The target is a bacterial CopC domain-containing protein.

Target sequence: MFNKTSIAAVTLIAATLGAGVAYAHPEFQSAEPAAGKSSAPPKQIRILFNESVIPQFSGIELKDQDGKAIATGKATTDPTNKKLMIVPLKDQLTPGDYRVEWHAVSDDTHKVKGSYTFGVAR

Starting antibody Fv, with heavy (HC) and light (LC) chains each numbered sequentially: VH: QVQLQQSGPRLVRPSQTLSLTCAISGDSVSSSGIYWSWIRQSPSRGLEWLGRTDYRGDWWNEYAVSVKSRITVNPDTSRNQFTLQLNSVTPEDTALYYCARAILKGILYYFDYWGQGTLVTVSS VL: QSALTQPASVSGSPGQSITISCTGTSSKVGQYRFVTWYQQHPDKAPKVLLYYNKKRPSGVSSRFSGSKSGNTASLTISGLQAEDQADYHCSSEAVVIPYVFGGGTKLTVL

The predicted pose of the binder on its target:
């Protein structure tokens, strides 16, 4: 099954000597809190990609509705799923709208970035 | 005051490369938090975002899926401009091409300054 | 193809109010939180009218107002004037599609 159109990312369907190089650039799949939706205050930002990312060269910038940067912890990947980037939040977010500007670097060093918004209710 | 001045040819043959330049005054192509974009408006369609370049510690690009196999947007810091290259054009690429600046207001980007537009015809 | 649908044209007489709609046409458009509106006079580049669905940049008349309910954003022009005759475009940022524009609406002032 073909992957769907990715966000802002160049989707490489690579067929080098093996099928395992089908995607050279990370593509945004989903996030928690979900992109475009409102949720209870999160403790972390989680972004799932279609391929493994290098957390040391990947990350986010989180901005509140005034455009102010919000401090976050260091990006890591889930120990059992290197496609899942996790960024802890230092403080509880207040109700309002937020922008996530993310960047991701794959194992083959291709770089891609994107953004999305989410809301915090209550 | 920011101004964007476009230049480039108005007639391009099919299969050739369309190249346009957007010169910037009143701002820098390497300004942080600014996206430099190309947008076109076809005679039979509305506005269509094509791609952008921006500087954030390094140069980044993003392209619309519809053109990503054929497009390049390049900054030129020495001339304070950015360019569009669209390869392998067909008559469906005939459009009025704009460069535009996107600026962040709160959590949203919108295009606050636009070039004057360049009508490009792709025809034999 | 546009994920945002606008009527092709609307018309009104001077002094009246008119409304232009912008409706999402796919499941991903329903995730757009905010719409930006642009005005484009003939032979001119677009100019931003509203962002955040309803906020006016400095210099934009209060005759322009906006709202959004679910997948539909609306631009309302009150006290219609001859100079309002133009094309109007909605746009949004989306998760999958970085920028999308509606098909545009030609406003004729009768």
């Amino acid at each position: 099954m073909f992957n769907k159109t990715s966000i802002a990312a160049v989707t490489l369907i690579a067929a080098t000597l093996g099928a395992g190089v089908a995607y050279a650039h990370p593509e945004f799949q989903s996030a928690e809190p979900a992109a475009g939706k409102s949720s209870a205050p999160p403790k972390q930002i989680r972004i799932l990609f279609n391929e493994s990312v290098i957390p040391q060269f990947s990350g986010i910038e989180l901005k509140d509705q005034d455009g102010k940067a919000i401090a976050t912890g260091k990006a890591t990947t889930d120990p059992t799923n290197k496609k899942l980037m996790i960024v802890p939040l230092k403080d509880q977010l207040t109700p309002g709208d937020y922008r996530v500007e993310w960047h991701a670097v794959s194992d083959d060093t291709h770089k891609v970035k994107g953004s999305y918004t989410f809301g915090v209710a209550r | 005051q920011v101004q964007l001045q476009q230049s480039g040819p108005r007639l391009v043959r099919p299969s050739q490369t369309l190249s346009l330049t957007c010169a910037i005054s009143g701002d820098s192509v390497s300004s942080s938090g600014i996206y430099w974009s190309w947008i076109r408006q076809s005679p039979s369609r509305g506005l269509e975002w094509l791609g952008r370049t921006d500087y954030r510690g390094d140069w980044w690009n993003e392209y619309a899926v519809s053109v990503k196999s054929r497009i390049t947007v390049n900054p030129d810091t020495s001339r304070n401009q950015f360019t569009l290259q669209l390869n392998s054009v067909t008559p469906e690429d005939t459009a009025l091409y704009y460069c535009a600046r996107a600026i962040l207001k709160g959590i949203l980007y919108y295009f606050d300054y636009w070039g004057q537009g360049t009508l490009v015809t792709v025809s034999s | 193809q546009s994920a945002l649908t606008q009527p092709a044209s609307v018309s009104g007489s001077p002094g009246q109010s008119i409304t232009i709609s912008c409706t999402g046409t796919s499941s991903k458009v329903g995730q757009y939180r905010f719409v930006t509106w642009y005005q484009q006079h003939p032979d001119k580049a677009p100019k931003v009218l509203l962002y955040y669905n309803k906020k006016r940049p400095s210099g934009v008349s209060s005759r322009f107002s906006g709202s959004k309910s679910g997948n539909t954003a609306s631009l309302t022009i009150s006290g219609l004037q001859a100079e309002d005759q133009a094309d109007y475009h909605c746009s949004s940022e989306a998760v999958v599609i970085p920028y999308v524009f509606g098909g545009g609406t030609k406003l004729t002032v009768l």

All structures and binding effects are computed predictions that await experimental testing.

## Variant 1

LC Gln31Glu replaces a glutamine that grazes target Ala35 and Gly36. Against the starting design, which is the first reference, predicted binding is equivalent. The pose shifts and the glutamate grazes only Gly36, suggesting a peripheral position. The reference stays.

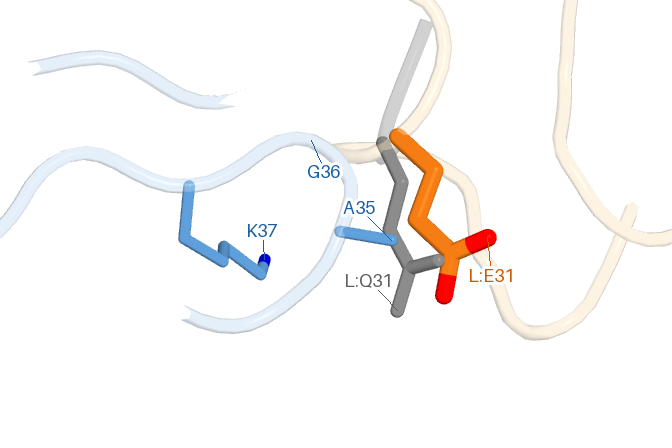
LC Gln31Glu (old side chain gray, new orange) with target Ala35, Gly36 and Lys37 (blue). Each close-up shows one of several predicted models, with close polar atoms joined by dashes; the text counts only contacts that most of the models share.

## Variant 2

HC Arg52Lys changes a residue with no stable target contact. With lysine in place, the binder is predicted to match the reference, which stands. The swap conserves the positive charge, now near target Lys113, which may explain the tie.

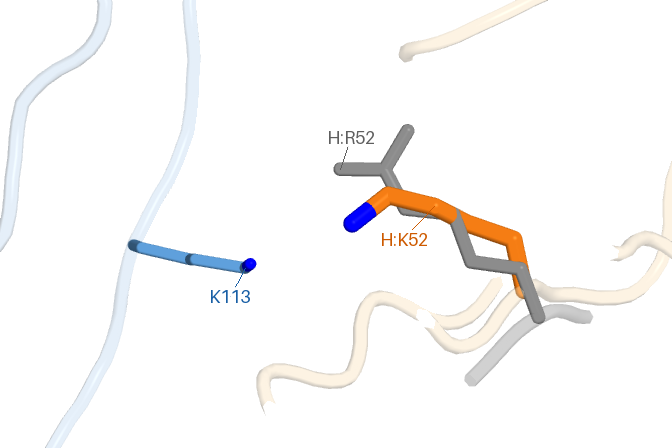
HC Arg52Lys with target Lys113.

## Variant 3

HC Arg52Trp replaces the same arginine. The Fv is now predicted to bind far more readily and becomes the reference. Tryptophan makes no lasting contact itself, but HC Tyr35 and HC Glu62 engage target Lys113, and HC Trp59 gains a backbone hydrogen bond to target Lys111. The benefit therefore seems indirect.

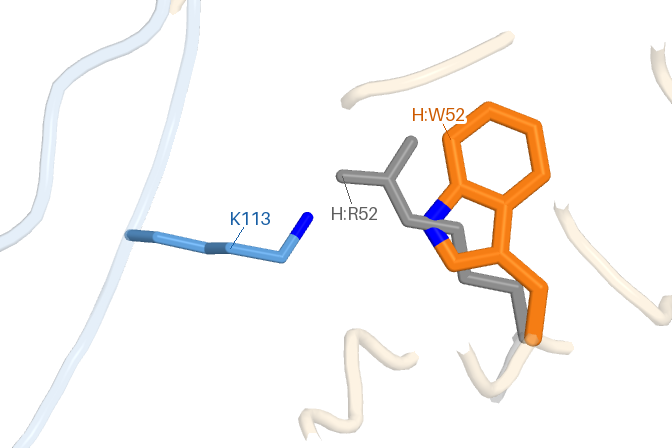
HC Arg52Trp with target Lys113.

## Variant 4

HC Gly106Lys alters a glycine skimming target residues 64–67, and LC Val96Asn an unengaged valine. The pair is expected to leave binding about as tight, and is not kept. Lysine packs against target Gln65 and forms a salt bridge with Asp66, while asparagine brushes target Phe28. Desolvation may offset the new bridge.

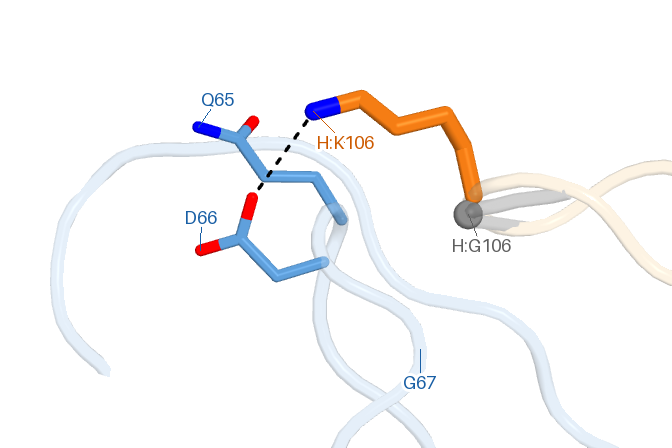
HC Gly106Lys with target Gln65, Asp66 and Gly67.

## Variant 5

HC Arg56Asp replaces an arginine paired with target Glu101 but close to the like-charged Lys113. HC Leu108Val shortens a residue grazing target Arg99. Against the reference, predicted binding is stronger, and both swaps carry forward. In a shifted pose, aspartate pairs with Lys113 and valine still grazes Arg99. Turning repulsion into attraction plausibly helps, though neither swap is tested alone.

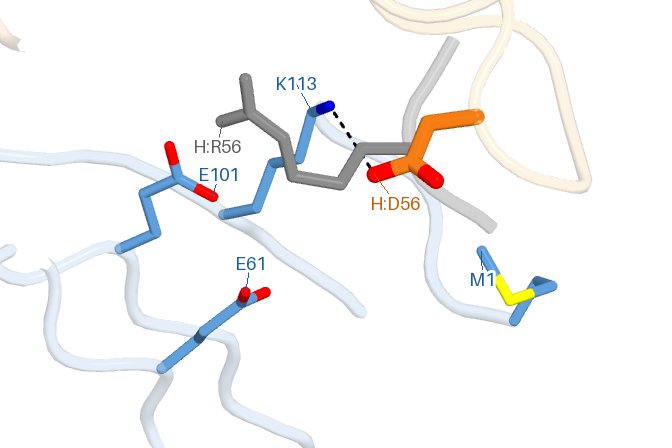
HC Arg56Asp with target Glu61, Glu101 and Lys113.

## Variant 6

HC Tyr35His and HC Trp52Arg replace residues that brush target Lys113 and Lys4, respectively, while LC Ala94Gly and LC Val96Asn alter unengaged ones. With all four in place, the binder is predicted to outperform the reference and replaces it.

The pose shifts, and LC Asn96 nestles against target Phe28 and Trp102, hydrogen bonding to Trp102 and the Ser115 backbone. This may outweigh new repulsions: HC Arg52 lies near target Lys113, and HC Asp56 loses its bridge and approaches target Glu61 and Glu101. The same asparagine lacks these bonds in variant 4, so the accompanying swaps may enable them.

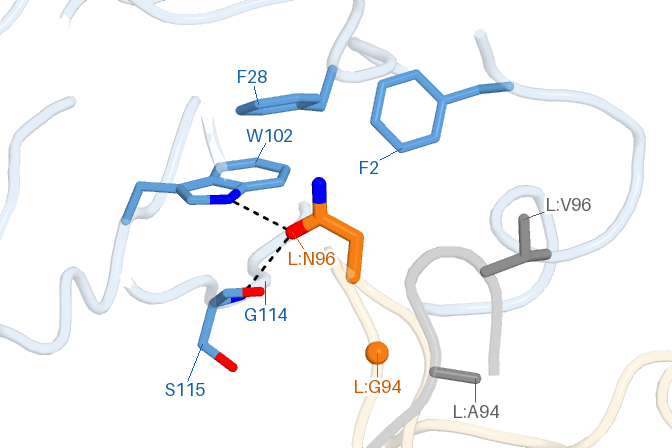
LC Val96Asn and LC Ala94Gly with target Phe28, Trp102 and Ser115, the old binder overlaid on the new pose.

## Variant 7

HC Leu104Val trims a residue resting on target Lys63. HC Gly106Ala, HC Val108Ala and LC Gly30Tyr alter light contacts with target residues 64–67, Arg99 and Gly36, respectively. The set is expected to leave binding far looser and is dropped. HC Val104 packs against target Arg99 instead, while HC Ala108 and LC Tyr30 lack steady partners. Lost packing or reduced loop flexibility could be responsible.

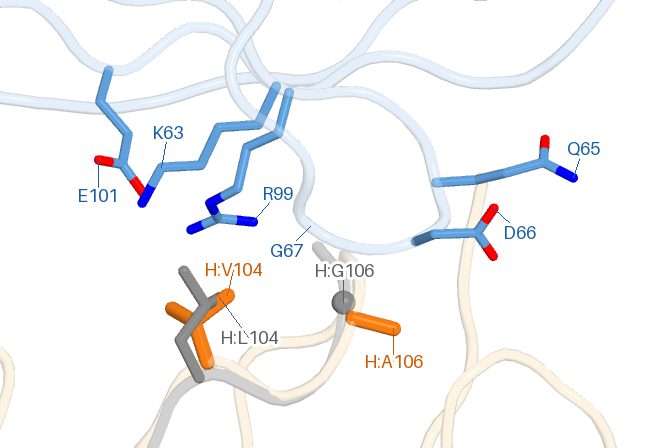
HC Gly106Ala and HC Leu104Val with target Lys63, Gln65, Asp66 and Arg99.

## Variant 8

HC Tyr109Arg removes a ring lying against target Arg99, and LC Phe34Met one against target Asp97 and Thr117. Compared with the reference, which stays, modelled binding is weaker. The pose shifts, the new arginine finds no stable partner, and methionine keeps only Thr117. Lost aromatic packing is a likely cause.

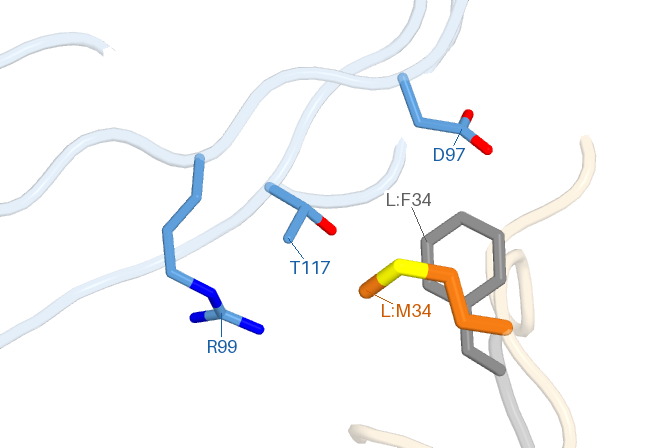
LC Phe34Met with target Asp97, Arg99 and Thr117.

## Variant 9

LC Tyr52Asp replaces a tyrosine hydrogen bonded to target Asp97. With this swap, the binder is predicted to underperform the reference and is set aside. Aspartate makes no steady contact in the altered pose, probably being too short and repelled by Asp97.

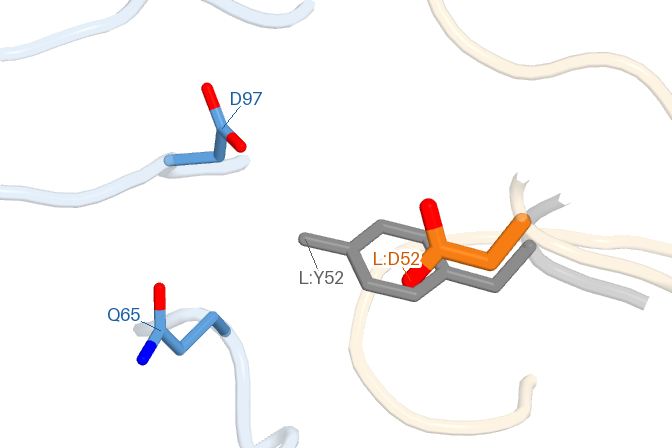
LC Tyr52Asp with target Gln65 and Asp97.

## Variant 10

HC Asp54Gln replaces a salt-bridge partner of target Lys113, and HC Asp56Tyr an acid near target Glu61 and Glu101. HC Asn61Val alters an unengaged residue, and HC Tyr109Trp enlarges the ring on target Arg99. The Fv is now predicted to bind less readily, so the reference stays. Tyrosine hydrogen bonds to Glu61 and tryptophan to Glu101, but glutamine merely packs against Lys113. The lost bridge may outweigh these gains.

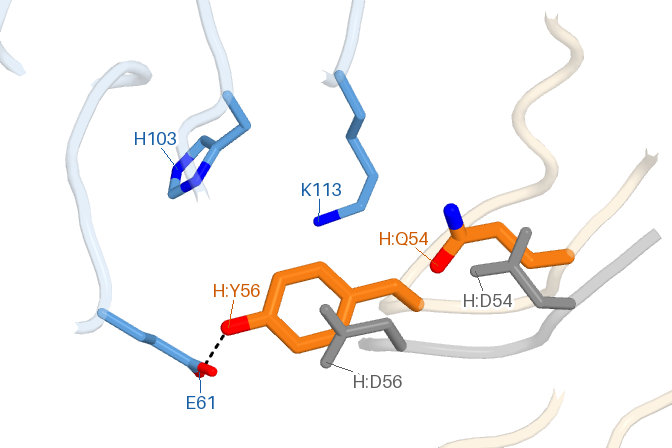
HC Asp56Tyr and HC Asp54Gln with target Glu61, His103 and Lys113.

## Variant 11

HC Arg52Leu removes the positive charge near target Lys113. The swap is expected to loosen binding and is not kept. Leucine is unengaged, the pose moves, and LC Arg33 loses its hydrogen bond to target Thr117. As with tryptophan earlier, this position may act more through the pose than through charge.

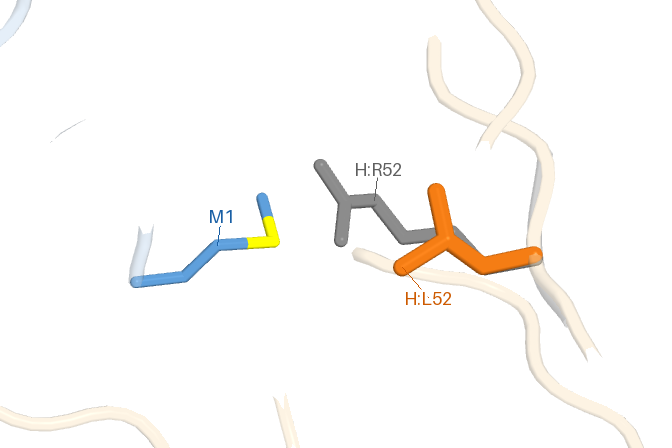
HC Arg52Leu with target Met1, the old binder overlaid on the new pose.

## Variant 12

HC Leu104Lys replaces the leucine resting on target Lys63. Against the reference, which stands, predicted binding is far weaker. In a shifted pose, the new lysine pairs with target Glu101 but sits near Lys63, apparently trading nonpolar packing for repulsion.

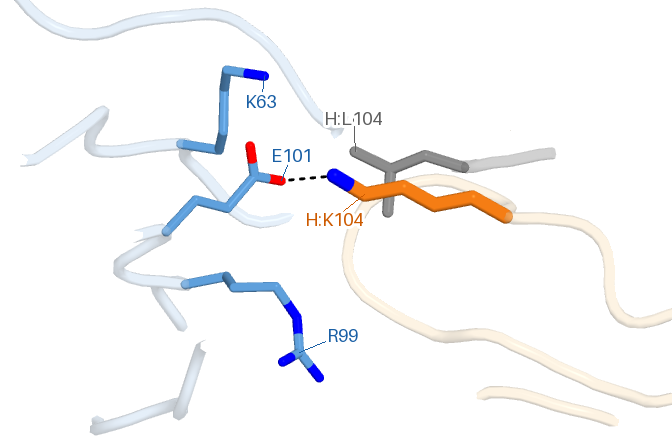
HC Leu104Lys with target Lys63, Arg99 and Glu101.

## Variant 13

HC Ile107Phe changes a residue packed against target Gln65 and residues 97–99, and LC Arg33Lys one touching target Gly36, Asp97, Thr117 and Phe118. LC Asn96Ser shortens the partner of target Phe28, Trp102 and Ser115, while LC Tyr99Glu alters an unengaged site. With these in place, the binder is predicted to fall far short of the reference and is dropped. Phenylalanine preserves isoleucine's contacts and glutamate makes none, but lysine keeps only Asp97 and serine loses the hydrogen bonds. Those LC losses plausibly contribute.

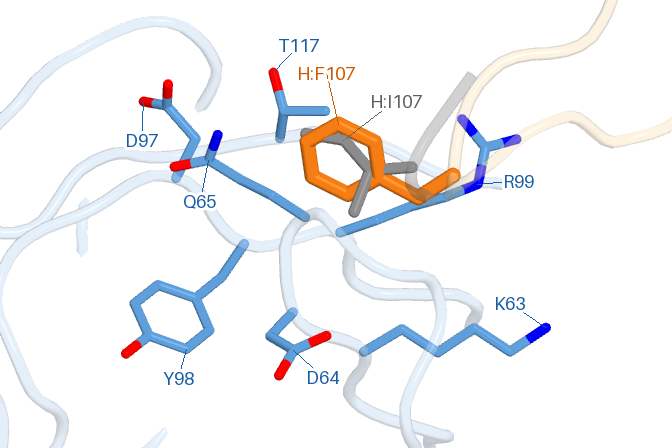
HC Ile107Phe with target Asp64, Gln65, Asp97, Tyr98 and Arg99.

## Variant 14

HC Arg52Thr replaces the arginine near target Lys113, and HC Asp58Glu lengthens the acid paired with target Lys111. The Fv is now predicted to bind less readily, and neither swap is kept. Glutamate retains the bridge, threonine is unengaged and the pose shifts. The result echoes variant 11, though direct contacts do not explain it.

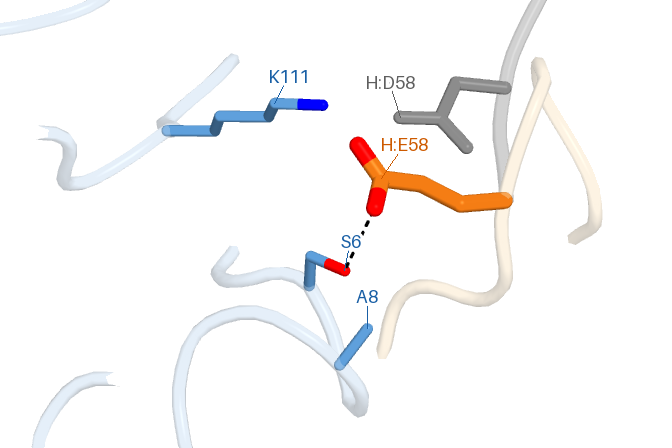
HC Asp58Glu with target Ser6, Ala8 and Lys111.

## Variant 15

HC Tyr109Gln replaces the ring on target Arg99, and LC Phe34His the ring on target Asp97 and Thr117. The pair is expected to leave binding less tight and is dropped. The pose shifts, with glutamine hydrogen bonding to Arg99 and histidine to Asp97. These bonds may compensate poorly for lost nonpolar surface.

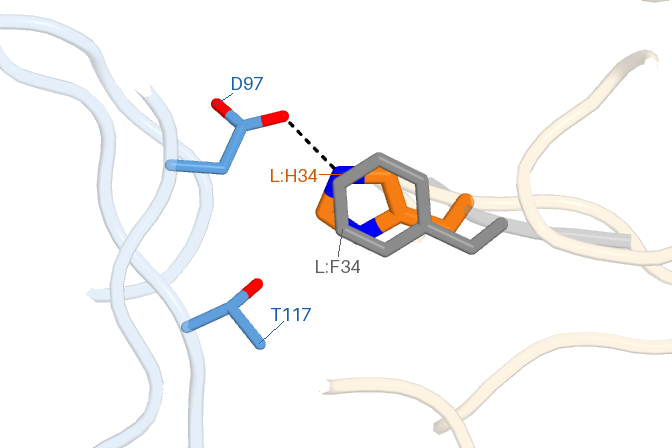
LC Phe34His with target Asp97 and Thr117.

## Final design

Variant 6 is the best overall, with a confidently modelled interface and far stronger predicted binding than the start. It carries HC Tyr35His, HC Arg56Asp, HC Leu108Val, LC Ala94Gly and LC Val96Asn, with HC Arg52 restored.

Final sequence: VH: QVQLQQSGPRLVRPSQTLSLTCAISGDSVSSSGIHWSWIRQSPSRGLEWLGRTDYDGDWWNEYAVSVKSRITVNPDTSRNQFTLQLNSVTPEDTALYYCARAILKGIVYYFDYWGQGTLVTVSS VL: QSALTQPASVSGSPGQSITISCTGTSSKVGQYRFVTWYQQHPDKAPKVLLYYNKKRPSGVSSRFSGSKSGNTASLTISGLQAEDQADYHCSSEGVNIPYVFGGGTKLTVL

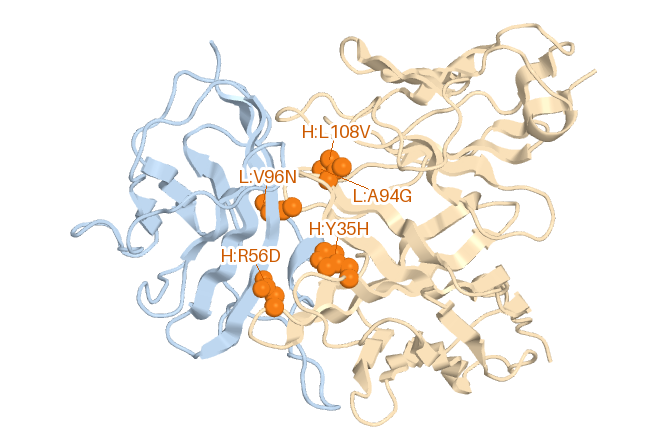
The final complex, with the target pale blue, the binder pale orange and side chains differing from the start as orange spheres.

The predictions favor nonpolar packing against this target's charged strands: leucine at HC 104 on Lys63, isoleucine at HC 107 along residues 97–99, tyrosine at HC 109 on Arg99, and phenylalanine at LC 34 on Asp97 and Thr117. The preferred model adds acids at HC 54, HC 58 and LC 93 for target Lys113, Lys111 and Arg99, respectively. LC Arg33 and LC Tyr52 hold target Asp97, while LC Asn96 bonds to target Trp102 and Ser115. Among these positions, only HC 104 and LC 52 are tested singly.

The predictions disfavor lysine at HC 104, aspartate at LC 52, leucine at HC 52, and replacing HC Tyr109 and LC Phe34 together. They also caution against giving up packing for one salt bridge, since HC Asp56 regains target Lys113 in most variants predicted to bind more weakly.